Side-chain swaps in a minibinder against a gp6-like head-tail connector protein

Target, a phage gp6-like head-tail connector protein from an uncultured archaeon: MATIFNTPQDVERAIAVIEWSRQYMEMNQAHISKIEYVQASLLLLRRAAGTTADLPEDRAQLVASTLKNCIKFHDLNSAEPIDPAWVSSLPALQGVRADWF

Starting binder, 77 residues: MNLDFEKLKGMSLEELFEFVDYEEVKKLSSSDKERIYKLFRNHFNKKFARQPEPWDSEEKDESYRRMRRLKRAAGLA

The predicted pose of the binder on its target:
């Protein structure tokens, strides 16, 4: 089991970011493989709503990779900022902070 | 910097990053800053949203960092 999130609120926030990116990707004809990853991650996170979503390592890697890429997409395409302090608080996403700046 | 948006639209993302001078972007009108950022963003999205797996690559991460630099130069970040 691996931990990506510190609180249930982090899981809810991740769902919101990934769902926003899913809707944007569908409007912009994203490759089907990206839609499939996003849908798989959403399914895992929604089942874990109200928890910190402790997942088997392979599923945790899927969710972390999806969230990392959805954060980048959201950052470039949305007018609503993602809080950098929140991103840096998630241990599995520290590489995103290094790539972000 | 002379902005010919039709010419820029025809460039690849790589050519656009070689073209851009971030200090000159800072001097543009607010309208032109927004227009140039959206043009680059559209090219980024076309290149990377429509690629098959994998999600992560050094090329995408480098391009993302350059998009962030442009966004800051345009006063949008």

The site was mostly helical, spanning target Y24 to Y37, S65 to N77 and D99 to F101. The binder faced it with helices 4 and 5 and their connecting loop. All structures and binding effects reported here were computed, not measured in a laboratory. Swaps refer to binder residues, and each variant was built on and compared with the incumbent, the best design so far.

(1) F48E/W55L replaced F48, which grazed target K34, and loop residue W55, which packed against target M25, K34, Y37, V38 and N69. Predicted affinity fell sharply. No reliable pose emerged, possibly because leucine could not fill the indole's space, although neither swap was tested alone.

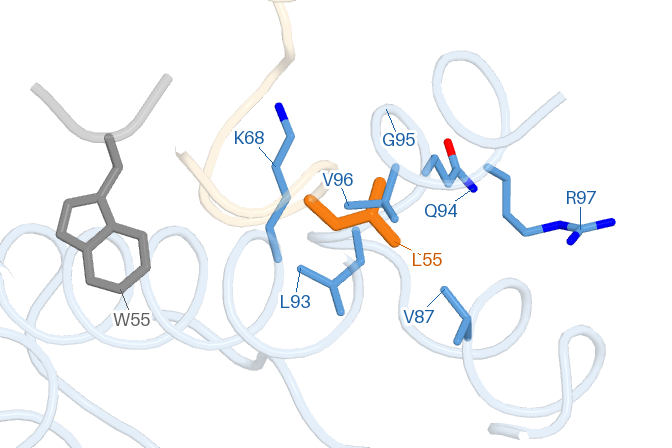
W55L overlaid on the earlier pose near target K68, V87 and L93 to R97, with the old side chain gray, the new one orange and target residues blue. Here and below, any dashes link polar atoms that lie close in one sampled model; only those that persist from model to model count as bonds in the text.

(2) N45E/R68A changed N45, hydrogen-bonded to target Y24 and N77, and R68, which paired with target D75 and lay against W100. The variant badly underperformed the incumbent in the model. Its placement was uncertain; removing a positive charge and adding a negative one may have suited this acidic region poorly.

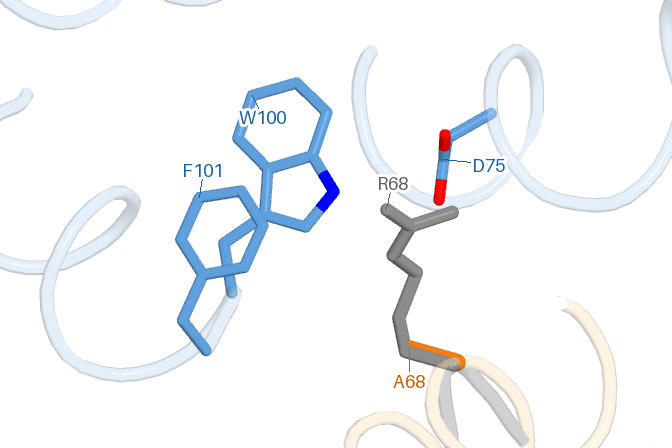
R68A overlaid on the earlier pose, with target D75, W100 and F101.

(3) Y64R/R65K altered helix 5, where Y64 packed against target K72, L76 and W100 and hydrogen-bonded to D75 and W100, while R65 paired with target D99. The computed result was far worse. No dependable pose was found, plausibly because arginine could not reproduce the ring's packing.

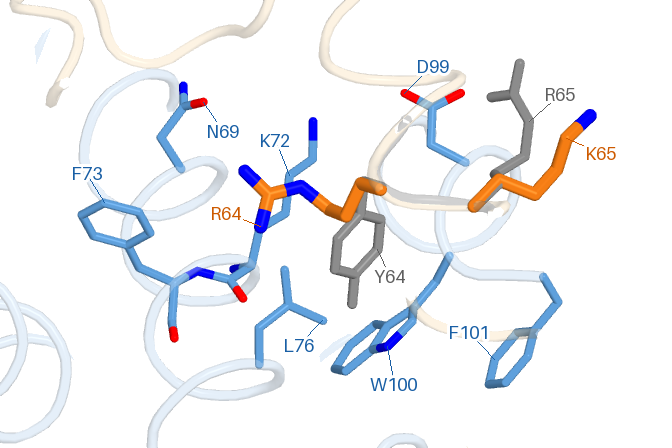
Y64R/R65K overlaid on the earlier pose, with target K72, L76, D99 and W100.

(4) D61V/R65H replaced D61, salt-bridged to target K72 but near the like-charged D99, and R65, the partner of target D99. In silico, this looked like a major downgrade. The binder had no settled pose, perhaps because neither new side chain was a good partner for these charges.

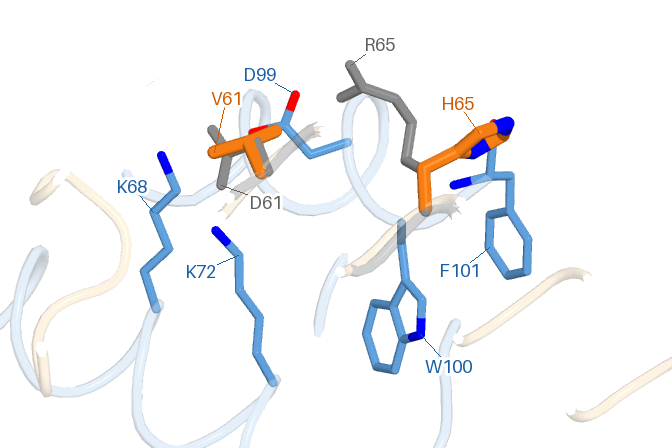
D61V/R65H overlaid on the earlier pose, with target K72, D99 and W100.

(5) D56Y/K60F changed loop residue D56 and helix 5 residue K60, both hydrogen-bonded to target N69. The variant was a stronger predicted hit and became the incumbent. F60 packed against target N69 and K72, Y56 only brushed target S65 and N69, and binder W55 gained contact with target F73. Aromatic packing may have served this patch better than exposed hydrogen bonds, which compete with water.

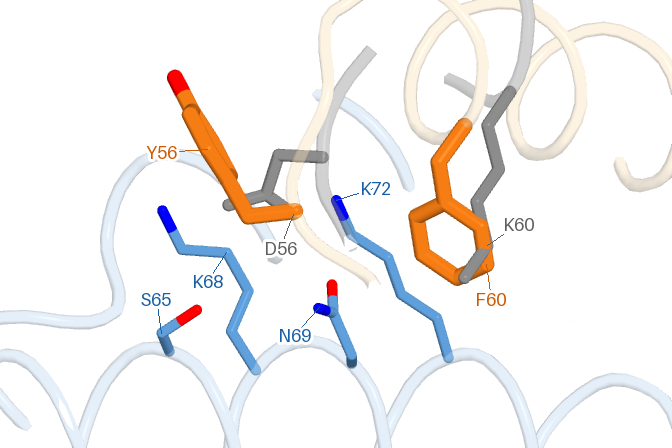
D56Y/K60F with target S65, K68, N69 and K72.

(6) F48N/R68K replaced F48, now hydrogen-bonded through its backbone to target K34, and R68, which engaged target D75 and W100. Predicted affinity was reduced. The backbone bond and salt bridge both survived, but binder W55 lost target F73. These contacts did not clearly explain the decline.

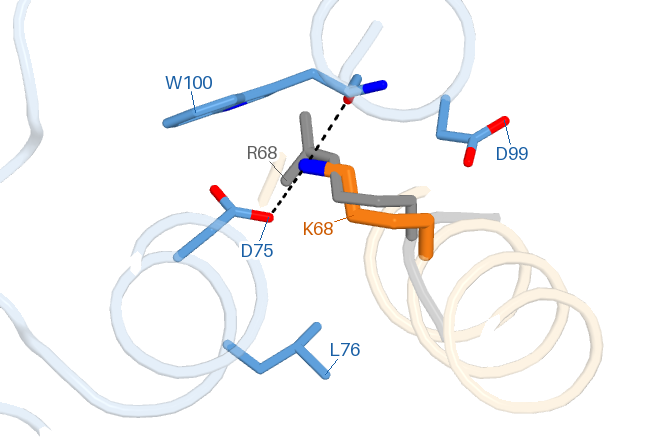
R68K with target D75, L76, D99 and W100.

(7) Y37I/F48E changed helix 4 residues Y37 and F48, which hydrogen-bonded to the target L76 backbone and to target K34, respectively. The modelled binder underperformed the incumbent. E48 added a salt bridge to target K34, but I37 made no stable contact and binder R50 lost target N28 and Q29. The new ion pair apparently did not cover these losses.

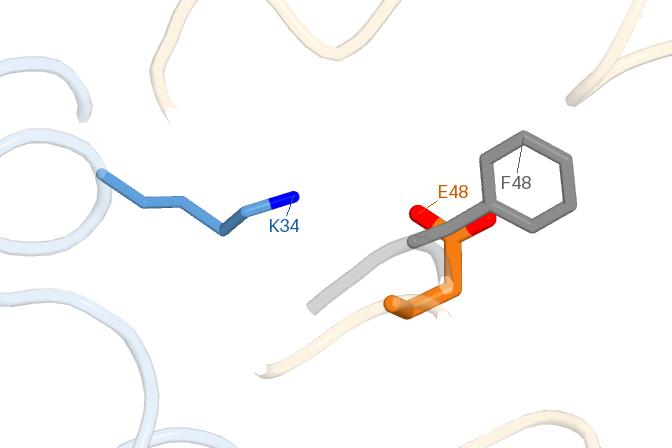
F48E with target K34.

(8) P54Y/F60H replaced loop residue P54, lightly touching target K34 and Y37, and F60, packed against target N69 and K72. The prediction was much worse. Y54 found no lasting partner, and H60 traded packing for a hydrogen bond to target N69. Binder P52 and E53 lost backbone hydrogen bonds, suggesting a disturbed loop as well.

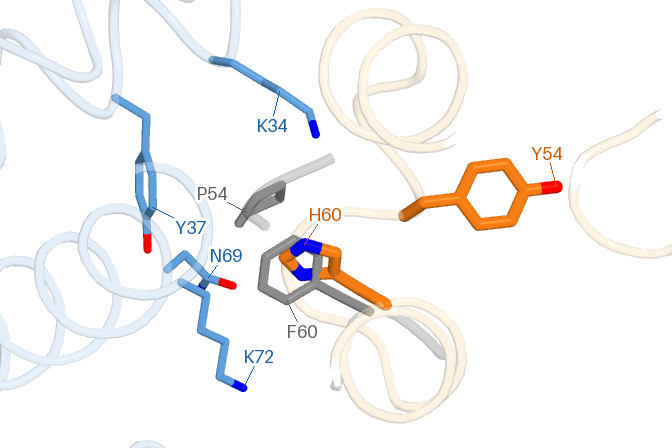
P54Y/F60H with target K34, Y37, N69 and K72.

(9) R41M/E53K changed R41, which bonded to the target L76 backbone and lay against N77, and E53, whose backbone bonded to target K34. Computationally, it looked like a downgrade. M41 kept the packing but could not donate the hydrogen bond. K53 kept its backbone bond, though a positive charge near target K34 may have been unfavorable.

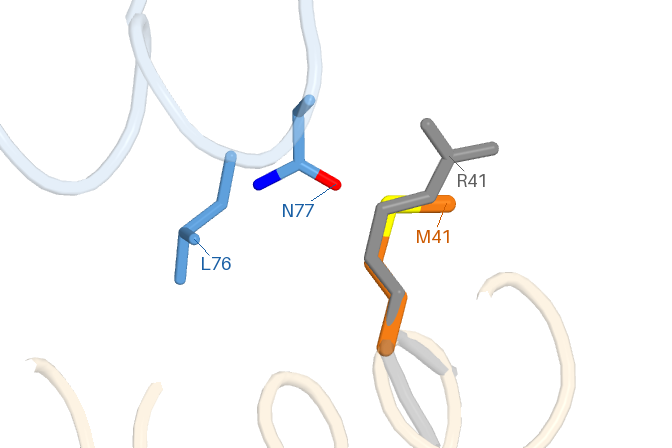
R41M with target L76 and N77.

(10) D61N/R65K altered the salt-bridge partners of target K72 and D99. The variant was a comparable predicted hit, and the incumbent stayed. N61 hydrogen-bonded to target K72, while K65 only packed against target D99. Both salt bridges thus seemed dispensable with these conservative replacements, which pointed toward Y64R as the likelier problem in variant 3.

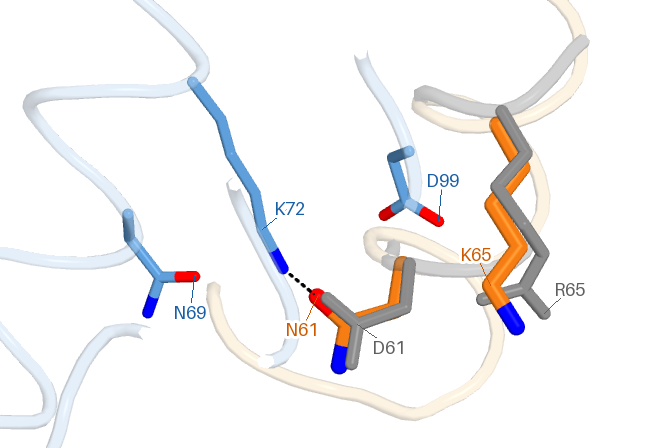
D61N/R65K with target N69, K72 and D99.

(11) R50V/P52G replaced R50, hydrogen-bonded to target Q29 and the N28 backbone, and P52, which rested against target H31 and bonded through its backbone to S33. Predicted affinity improved, and the variant became the incumbent. Both new residues only skimmed the target, but binder A49 gained packing against target M25, and binder R72 bonded to the target D99 backbone. Less bulk and a more flexible loop may have let the binder settle better.

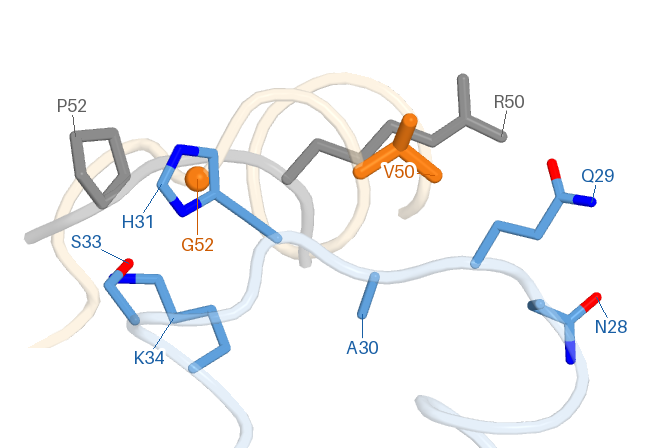
R50V/P52G with target N28 to H31, S33 and K34.

(12) A49G/Y56L changed A49, which packed against target M25 and F73 and shared a backbone hydrogen bond with H31, and Y56, at the edge of target S65 and N69. The variant fell far short of the incumbent in the model. L56 reached target Y37, but G49 merely grazed target A30 and K34. Losing the methyl group probably cost both packing and helix stability.

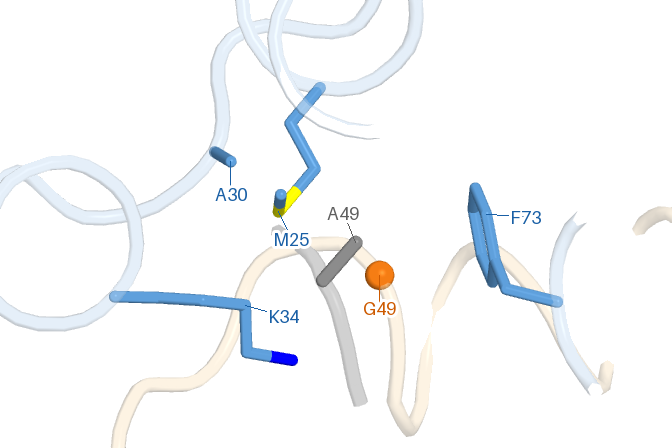
A49G with target M25, A30, K34 and F73.

(13) F44R/W55Y replaced F44, lying against target L76, and W55, nestled among target M25, K34, Y37, N69, C70 and F73. The computed outcome was far worse. R44 still met target L76, but Y55 no longer reached target Y37, C70 or F73. As in variant 1, a smaller side chain may have underfilled this pocket.

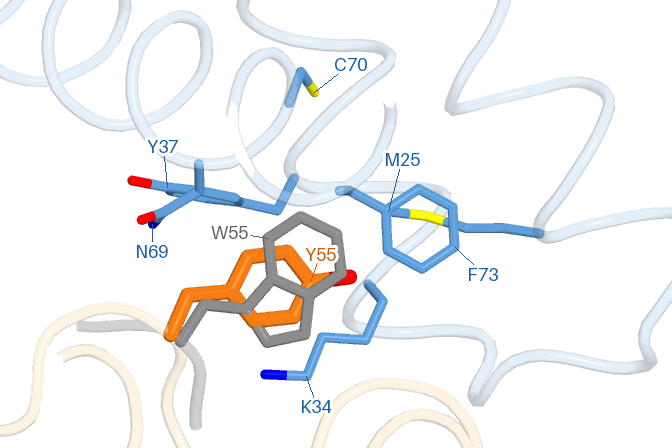
W55Y with target M25, K34, Y37, N69, C70 and F73.

(14) E53Y/F60L changed E53, backbone-bonded to target K34, and F60, which covered target N69 and K72. In silico, this was a large downgrade. Y53 kept the backbone bond, but L60 made only glancing contact, and binder A49 lost target M25 and H31. Together with variant 8, this suggested that position 60 benefited from a broad nonpolar ring.

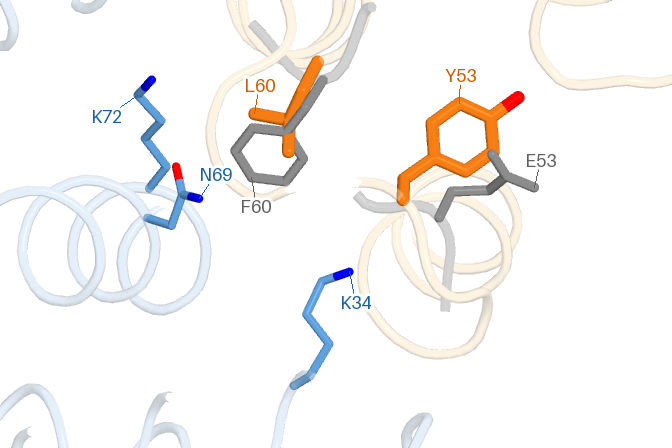
E53Y/F60L with target K34, N69 and K72.

(15) Y64L/R68W replaced Y64 and R68, both of which engaged target D75 and W100, with Y64 also packing against target K72, L76 and D99. The variant was a far weaker predicted hit. No credible pose remained, perhaps because neither replacement could reproduce the polar bonds to target D75.

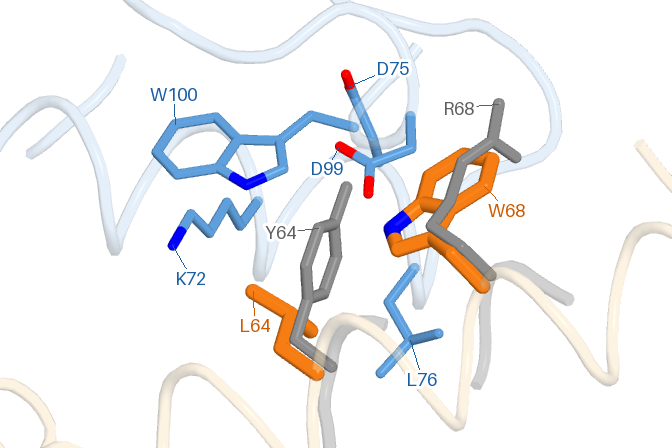
Y64L/R68W with target K72, D75, L76, D99 and W100.

(16) R41L/R68F changed R41, bonded to the target L76 backbone, and R68, bonded to target D75 and the W100 backbone. Predicted affinity dropped. L41 packed against target L76 and N77, and F68 against target L76 and F101, while binder Y64 lost its hydrogen bond to target D75. Nonpolar contact seemed a poor substitute for these polar links.

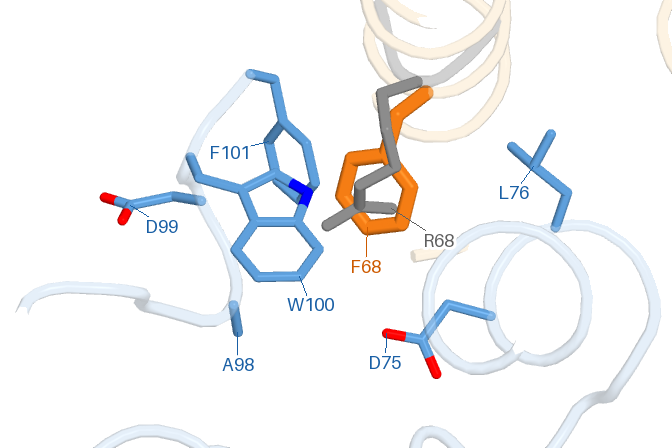
R68F with target D75, L76 and A98 to F101.

The best design was variant 11, carrying R50V/P52G/D56Y/K60F. It was predicted to bind far better than the starting design, with a confidently modelled interface.

Final binder: MNLDFEKLKGMSLEELFEFVDYEEVKKLSSSDKERIYKLFRNHFNKKFAVQGEPWYSEEFDESYRRMRRLKRAAGLA

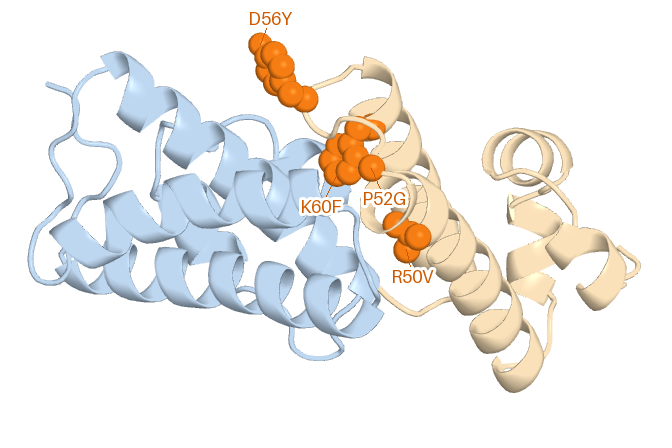
The final complex, with the target pale blue, the binder pale orange and side chains that differ from the start as orange spheres.

Because swaps came in pairs, preferences at single positions remained inferences. The predictions favored tryptophan at binder position 55, filling the pocket around target M25, Y37, C70 and F73, with alanine at 49 and phenylalanine at 60 against target N69 and K72. Around target D75, L76 and W100, they favored binder Y64 and R68, which combined packing with polar bonds, supported by binder Y37 and R41 as donors to the target L76 backbone. Valine at binder position 50 with glycine at 52 was preferred, tyrosine at 56 accompanied the gain with F60, and conservative polar swaps at 61 and 65 were tolerated.

The predictions argued against shrinking binder A49 or W55, replacing the rings of binder F60 or Y64, or giving up arginine at 41 or 68. An added salt bridge or nonpolar contact did not by itself signal a better predicted binder.